# A minibinder strand within the sheet of a folate pathway kinase

The target was 2-amino-4-hydroxy-6-hydroxymethyldihydropteridine diphosphokinase from Marinitoga, an enzyme of folate biosynthesis. Its site consisted of a group of β-strands, a neighbouring helix and the surrounding loops.

Target sequence, possibly one domain of the protein: MSKKTKIIKVSDIYETEPWGFKDQDIFLNACVLIDTELTPEELLKLCKNIEKTLKRKHRFKWGPREIDLDILYYEDIILEKENLNIPHKHMFDRDFVIVPLNDISPNWKHPIFKKTVEERFNEINKDTIKKYEMEL

Starting minibinder, 87 residues long: DDDDDDDDRDGGSAVFYMLISVSENDEDYLEDLFEDVSEEVKKLLKEEAEAAFDDDDDDAGDARLVILILILIFLRRYLRAIRRRRQ

Predicted starting complex, target first:
């Protein structure tokens, strides 16, 4: 029997500029809330497999291109492994994560920082983030 | 609580973040990515239809299909948005 996953909420899409050297590149950012029967480790393995599959197909035609799937949180667990950190180490440091995350999980409380997503959203500078309207 | 049935499943609610890097609204790249993800979805649906015997053990197959469909939805919506702006 395959394990089931259900989409609960999907954020709007936000454009941001990447930090650093490439000021002509644009990142498309979104967050998705799911209910899943996969464990955190199984979900990570799946996300990395999808990333590798899609990056490999595009590398020769388009050059290096990025598609990243990062787990931000899984329930309220704290998991610290060499290649898996839940909650994500930088989720509260990055405005391009906080803004879409607030669309779907404003009341989720970070188990380490003890702040909700909405509280963090109200602390950050949001001026550089551009939203595209989506119909759900 | 002594009720052993309260714990129905391992699992839970998770959020993942998706990032796609593009160069100045590179529509051609996004269309090609959309087609590649669509081919992965079609491949999974065909494998599911053909797997009468051997593939019941793949616990991650449903989740993979769900995530790929989400990527398709996001790419389609974004492609429509950039095309309207180019009017």
């Amino acid at each position: 029997m395959s394990k089931k996953t259900k989409i609960i909420k999907v954020s709007d899409i936000y454009e941001t500029e990447p930090w650093g050297f490439k000021d002509q590149d644009i990142f498309l950012n979104a967050c998705v809330l799911i209910d899943t029967e996969l464990t955190p480790e199984e979900l990570l393995k799946l996300c990395k497999n999808i990333e590798k599959t899609l990056k490999r197909k595009h590398r020769f035609k388009w050059g290096p291109r990025e598609i990243d799937l990062d787990i931000l949180y899984y329930e309220d667990i704290i998991l610290e492994k060499e290649n898996l950190n839940i909650p994500h180490k930088h989720m509260f440091d990055r405005d391009f994560v906080i803004v879409p995350l607030n669309d779907i999980s404003p009341n989720w409380k970070h188990p380490i920082f003890k702040k909700t997503v909405e509280e963090r959203f109200n602390e950050i500078n949001k001026d550089t983030i551009k939203k595209y309207e989506m119909e759900l | 609580d002594d009720d052993d049935d309260d714990d129905d499943r391992d699992g839970g609610s998770a959020v993942f973040y998706m990032l796609i890097s593009v160069s100045e609204n590179d529509e051609d790249y996004l269309e090609d990515l959309f087609e590649d993800v669509s081919e992965e979805v079609k491949k999974l649906l065909k494998e599911e239809a053909e797997a009468a015997f051997d593939d019941d053990d793949d616990d991650a197959g449903d989740a993979r299909l769900v995530i790929l469909i989400l990527i398709l939805i996001f790419l389609r919506r974004y492609l429509r948005a950039i095309r309207r702006r180019r009017q």

The binder's strand, roughly Gly12 to Ser23, ran between target strands, forming backbone hydrogen bonds with the stretch from Ile26 to Thr36 on one side and Glu66 to Glu75 on the other. Its first helix lay near the target's Leu54 to Arg65, and its second reached from the target's Leu46 and Ile50 across the sheet to Tyr132. Each design was made from the current lead, initially the starting sequence, and compared with it.

All structures and binding effects described here were computed and, however credible, have not been measured.

## The second helix and the loop before it

The first design changed the binder's aspartate 58 to glutamate, and computed binding stayed level. Neither side chain made steady contact with the target from this loop, so a longer reach with the same charge presumably had little to act on. Asp58 was retained.

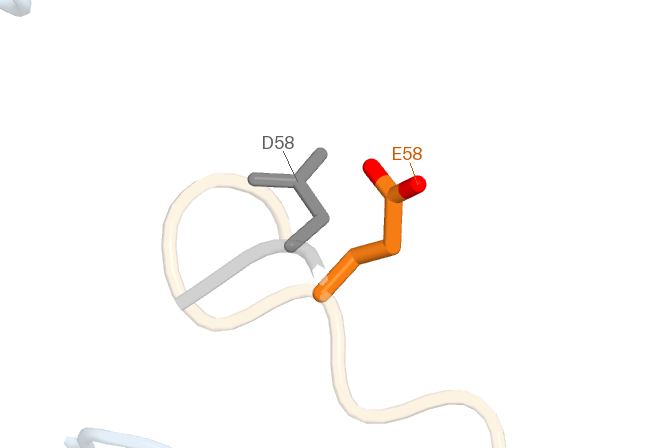
Aspartate 58 to glutamate, with the old side chain gray and the new one orange; target residues, blue in the close-ups, are too distant to appear here. These views use one predicted model apiece and draw its polar contacts as dashes; the discussion ignores those that don't recur across predictions.

Replacing leucine 70 with histidine brought neither a predicted gain nor a loss, and the lead stood. Leu70, in the second helix, rested against the target's Ile7 and Val32. Histidine kept both and reached Val10, while the binder's Phe74 lost touch with Val10 and Val32. The more polar ring seemed to redistribute the packing without improving it.

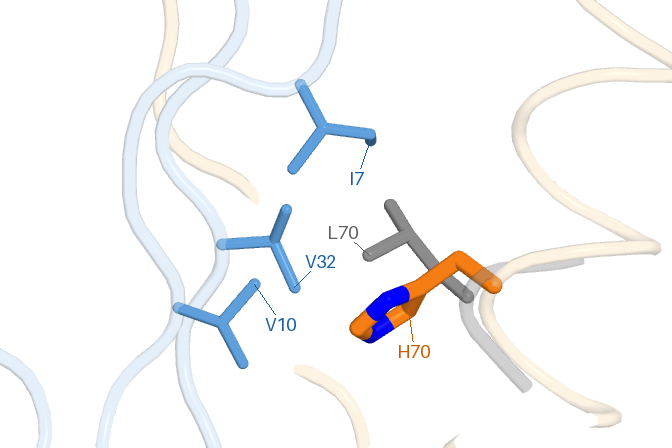
Leucine 70 to histidine beside the target's Ile7, Val10 and Val32.

## The strand and its flanking helices

A design combining tyrosine 17 to histidine with aspartate 36 to proline underperformed in silico and was dropped. On the strand, His17 preserved the tyrosine's contacts, including a hydrogen bond to the target's Asn29, and added one to the backbone of Phe96. In the first helix, Asp36 had touched the target's Lys57 and hydrogen-bonded to His58, whereas proline held no steady contact. Proline also lacks the amide hydrogen that a helix uses, making it the likelier cause, although this pair alone could not establish that.

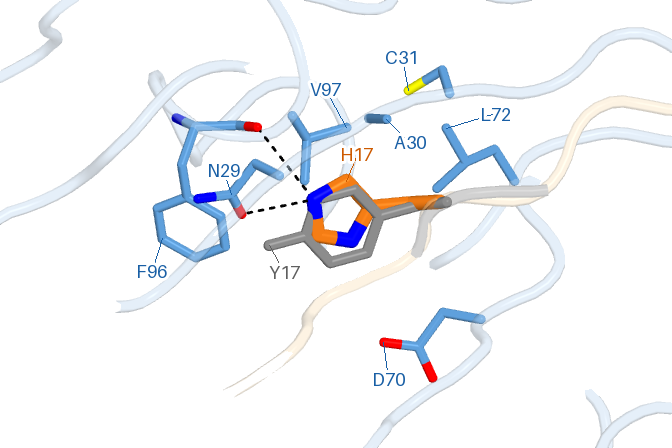
Tyrosine 17 to histidine among target residues including Asn29, Cys31, Leu72, Phe96 and Val97.

Valine 22 to isoleucine, together with aspartate 62 to glutamate, left computed binding about the same. Near the strand's end, Ile22 met the target's Ile26 and Leu28 just as valine had. In the second helix, Asp62 had only grazed the target's amino terminus, while Glu62 lay against Lys4 and made a backbone hydrogen bond with Ser2. These peripheral contacts brought no net predicted benefit, and neither replacement was kept.

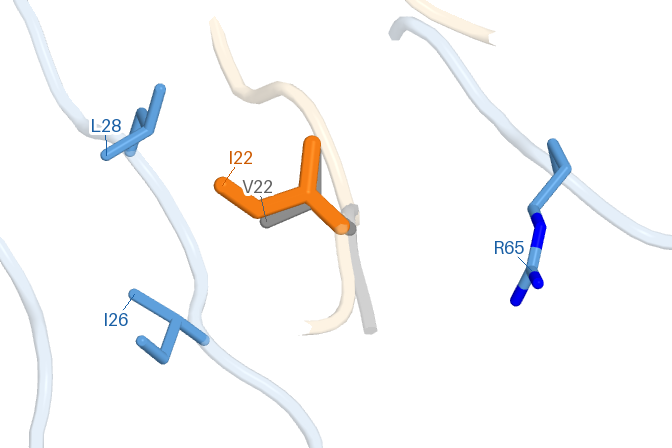
Valine 22 to isoleucine with the target's Ile26, Leu28 and Arg65.

Computed binding went down when tyrosine 29 to phenylalanine was paired with tyrosine 78 to asparagine. In the first helix, Tyr29 had contacted the target's His58, Trp62 and Arg65, of which phenylalanine kept only Arg65. In the second, Tyr78 had hydrogen-bonded to the target's Glu15 and lain against Leu28 and Tyr132, but the short asparagine reached only Leu28. Either the missing hydroxyl at 29 or the missing ring at 78 could have contributed, and both tyrosines stayed.

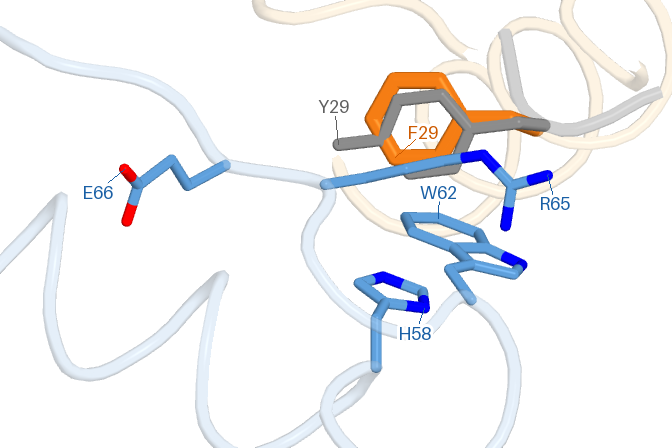
Tyrosine 29 to phenylalanine near the target's His58, Trp62, Arg65 and Glu66.

## The two ends of the strand

Changing arginine 9 to asparagine made no appreciable difference in silico and was not adopted. Arg9, in the loop ahead of the strand, had no steady partner, and asparagine merely brushed the target's Glu37 and Thr39. The positive charge appeared dispensable.

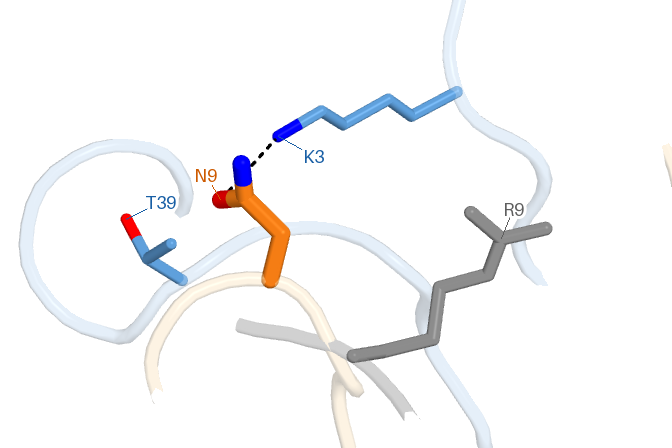
Arginine 9 to asparagine near the target's Lys3 and Thr39, with the old binder superimposed on the new pose.

Serine 23 to proline produced a predicted gain, and this design became the current lead. Direct contacts did not explain it, since both residues only skimmed the target's Gln24 and Asp25. Elsewhere, the binder's Glu24 gained contact with the target's Ile26, and its Leu33 with the target's Ile67, while its Asp26 lost a salt bridge to Arg65. Proline restricts backbone rotation and may have favored a suitable shape where the strand gave way to a loop.

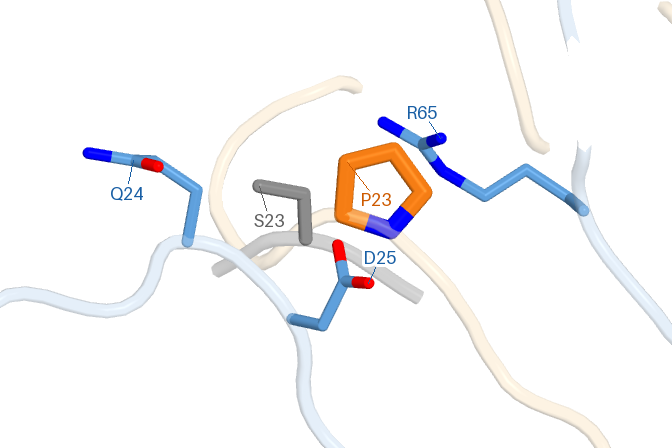
Serine 23 to proline beside the target's Gln24, Asp25 and Arg65.

With glycine 12 to leucine and tyrosine 17 to valine, the design roughly matched the current lead in silico and did not replace it. The pose, however, shifted. Leu12 lost the glycine's backbone bond with the target's Thr36, which passed to the binder's Ala14. Val17 left the tyrosine's site by the target's Asn29 and Phe96 and settled among Leu33, Leu72, Tyr73, Leu101 and Ile104, where the binder's Val15 had been. The strand had apparently slid by two residues, a step that preserves which way its side chains face and again put valine in this nonpolar pocket.

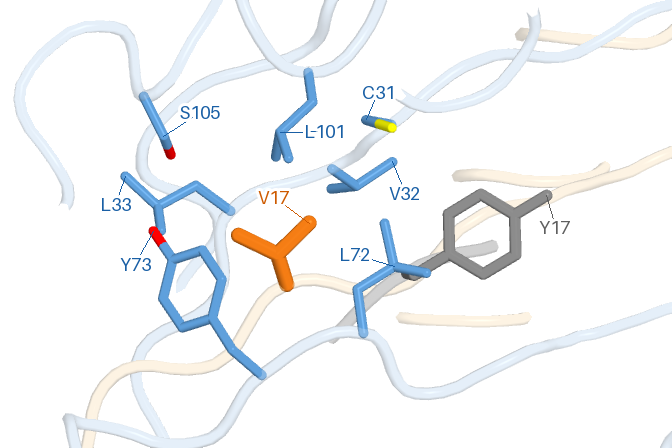
Tyrosine 17 to valine among target residues including Leu33, Leu72, Tyr73 and Leu101, with the old binder superimposed on the new pose.

Valine 22 to isoleucine, now made alone on the lead carrying Pro23, had no clear effect on computed binding. Valine touched the target's Ile26 in this background, and isoleucine also reached Leu28, with the backbone pairing intact. Either branched side chain seemed adequate, and Val22 remained.

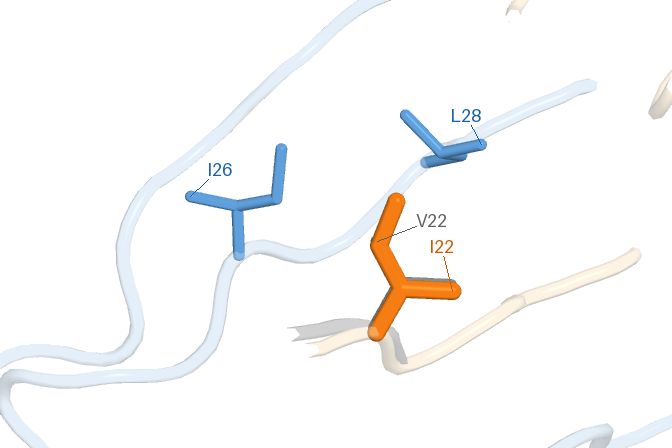
Valine 22 to isoleucine against the target's Ile26 and Leu28.

## Nonpolar side chains of the strand and second helix

Computed binding held steady when phenylalanine 16 was changed to valine. The ring had lain against the target's Val32, Ile34 and Leu69, while valine contacted Cys47 and Leu69 and kept the backbone bond with Val32. Valine is well suited to β-strands, which may have offset its smaller surface. The lead kept Phe16.

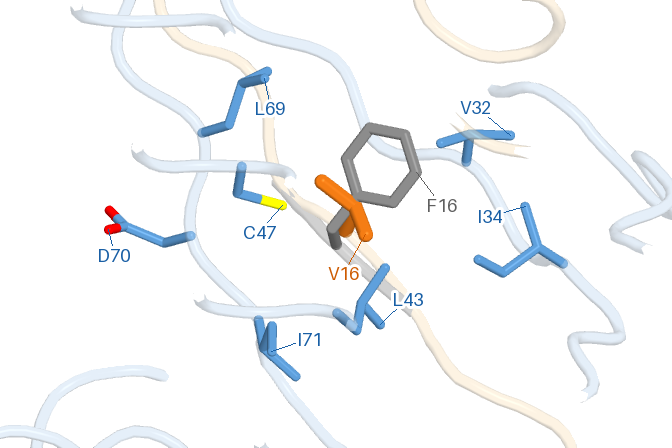
Phenylalanine 16 to valine among target residues including Val32, Ile34, Cys47 and Leu69.

Isoleucine 67 to alanine caused a large predicted loss and was discarded. From the second helix, the binder's Ile67 had pressed against the target's Ile50, which alanine could scarcely reach. Removing most of a buried nonpolar side chain can leave a cavity, and that probably happened here, although the visible change in contacts was modest for so large an effect.

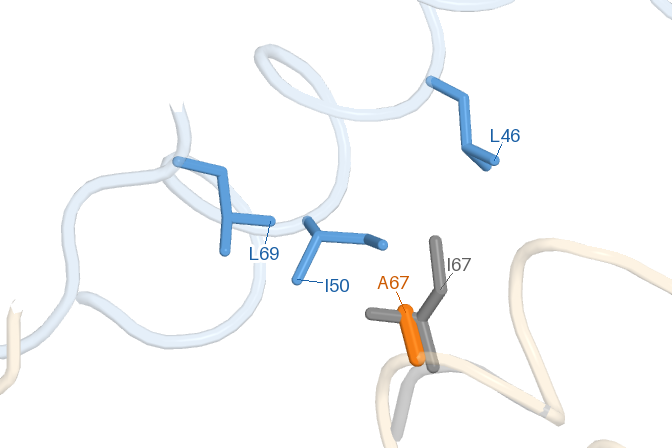
Isoleucine 67 to alanine facing the target's Leu46, Ile50 and Leu69.

## The amino-terminal loop

The replacement of aspartate 10 by glutamate was neutral in silico and was not kept. Asp10 had made only glancing contact with the target's Thr36 and Glu37, and the longer acid found no steady partner.

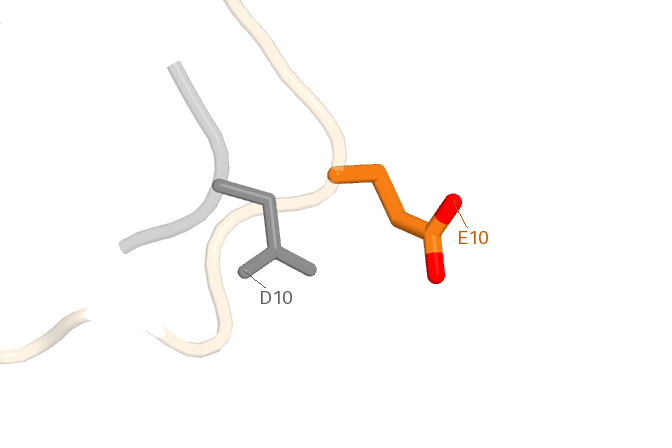
Aspartate 10 to glutamate, with no target residue near enough to be drawn.

Aspartate 10 to asparagine likewise left computed binding, and the lead, unchanged. The neutral amide had no steady contact either. Together, these variants suggested that neither length nor charge mattered much here, despite the target's acidic Glu37 nearby.

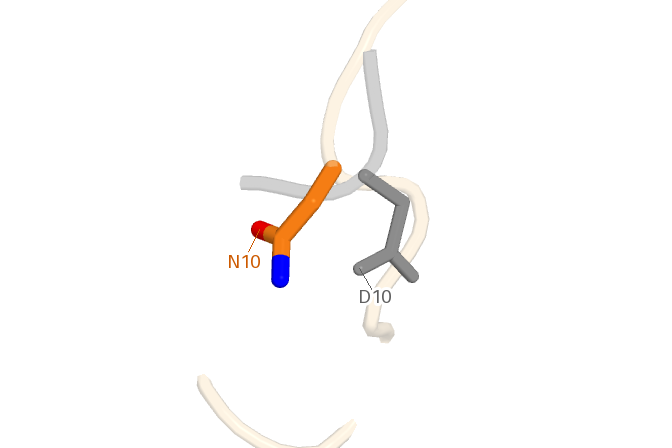
Aspartate 10 to asparagine, with the target too far away to be shown.

## The middle of the strand

A design changing leucine 19 to methionine performed on a par with the current lead in silico. Both residues lay against the target's Phe27 and paired through the backbone with Asp68, which the flexible methionine also touched with its side chain. Extra nonpolar contact with a charged residue presumably offered little, and Leu19 stayed.

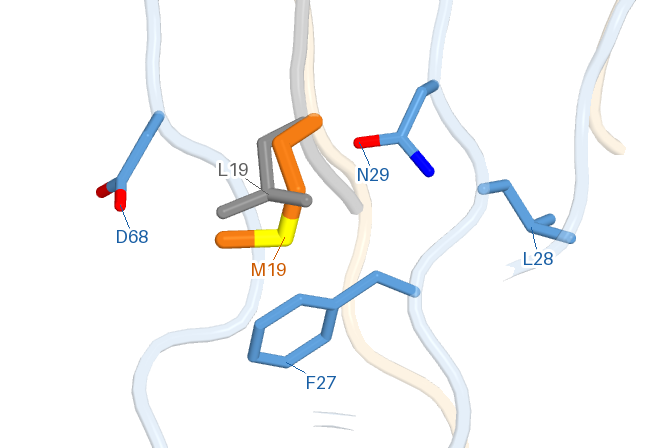
Leucine 19 to methionine beside the target's Phe27, Leu28, Asn29 and Asp68.

No predicted gain or loss followed from methionine 18 to tryptophan, which was set aside. Tryptophan maintained the backbone bond with the target's Ala30 and the contact with Leu69, and its ring also covered Ala30. Meanwhile the binder's Ile20 lost side-chain contact with the target's Leu28, so the added bulk may have traded one contact for another.

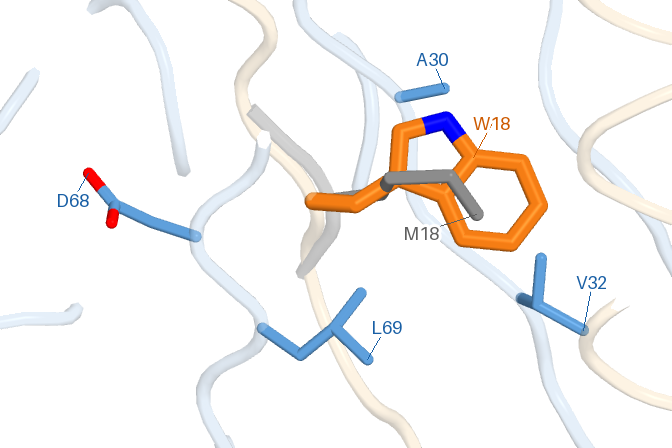
Methionine 18 to tryptophan near the target's Ala30, Val32, Asp68 and Leu69.

Tyrosine 17 to histidine, this time alone, left computed binding essentially unaltered, and Tyr17 was retained. Histidine reproduced the hydrogen bond to the target's Asn29 and the packing with Cys31, Leu72, Phe96 and Val97, suggesting that either polar ring suited the site. This pointed to Pro36 as the source of the earlier paired design's predicted loss, though the lead had since acquired Pro23.

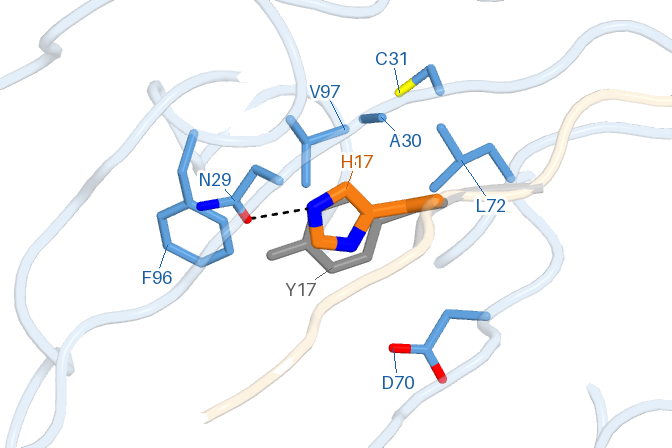
Tyrosine 17 to histidine with the target's Asn29, Cys31, Asp70, Leu72, Phe96 and Val97.

## The helices around the target's Leu54

Leucine 33 to tyrosine sent computed binding down, and the lead kept its leucine. From the first helix, Leu33 had contacted the target's Ile67, whereas tyrosine lay against Pro64 instead. The binder's Ile20 also lost its packing with the target's Leu28. The larger, more polar ring probably fitted poorly where leucine had sat, and a new salt bridge from the binder's Asp36 to the target's Arg56 did not compensate.

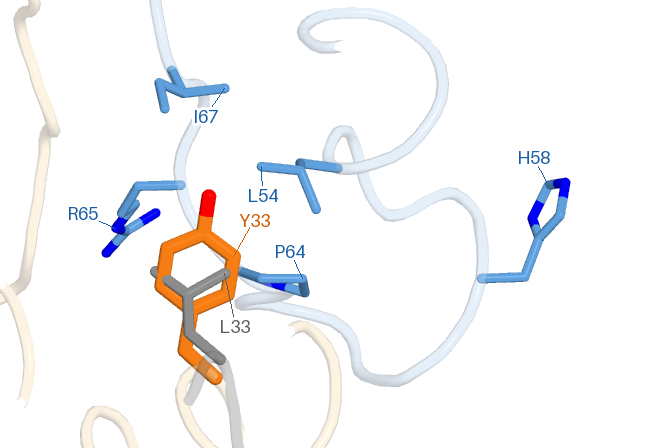
Leucine 33 to tyrosine among the target's Leu54, His58, Pro64, Arg65 and Ile67.

Combining leucine 68 to tyrosine with isoleucine 71 to methionine gave a design that outperformed the current lead in silico and took its place. Both positions lay in the second helix. Leu68 had hardly reached the target's Ile50 and Leu54, while tyrosine rested against both. Met71 exchanged the isoleucine's contact with the target's Ile67 for contacts with Leu54 and Leu69. The longer side chains plausibly covered this nonpolar patch more completely, but neither was tested alone, so the predicted gain belonged to the pair.

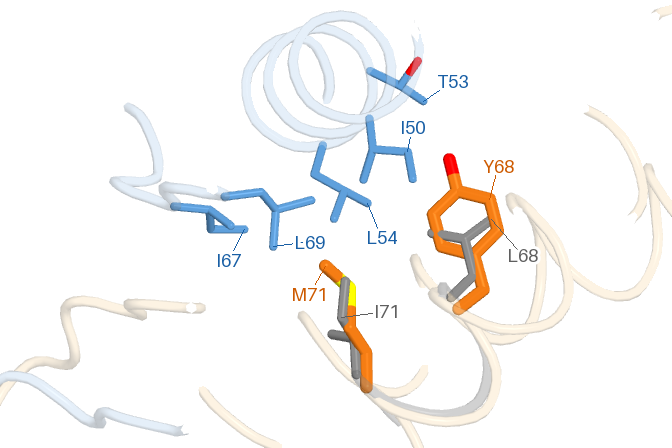
Leucine 68 to tyrosine and isoleucine 71 to methionine, with the target's Ile50, Thr53, Leu54, Ile67 and Leu69.

## The assembled interface

The best design carried serine 23 to proline, leucine 68 to tyrosine and isoleucine 71 to methionine. It far outperformed the starting binder in silico, and its interface was predicted with confidence.

Final sequence: DDDDDDDDRDGGSAVFYMLISVPENDEDYLEDLFEDVSEEVKKLLKEEAEAAFDDDDDDAGDARLVIYILMLIFLRRYLRAIRRRRQ

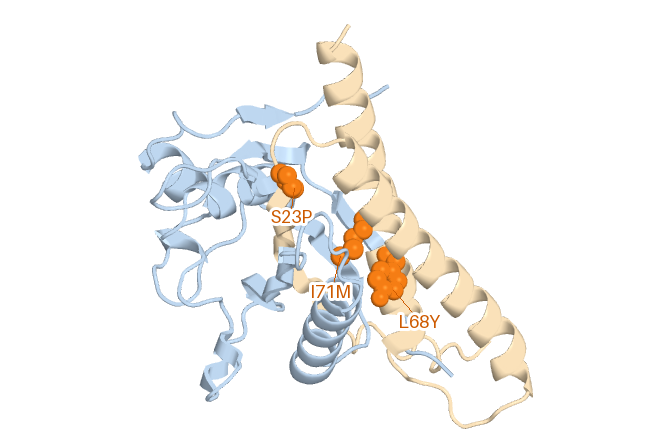
The whole final complex, with the target pale blue, the binder pale orange and the side chains that differ from the start as orange spheres.

The predictions favored a binder strand paired with the target along both edges and ending in proline at 23. Valine at 15 filled the pocket around the target's Leu72, Leu101 and Ile104, though it was never replaced, and tyrosine or histidine at 17 met the target's Asn29. Binder positions 16, 18, 19 and 22 accepted other nonpolar residues without predicted benefit, and the loop replacements at 9, 10 and 58 mattered little.

On the helices, the predictions favored nonpolar bulk against the target's Ile50, Leu54 and Leu69, supplied by the binder's Ile67 and by Tyr68 and Met71 together. They also favored keeping Leu33, and keeping Tyr29 and Tyr78, whose separate contributions remained unresolved. They argued most strongly against shrinking position 67 to alanine, and also against tyrosine at 33 and, by inference, proline within the first helix at 36.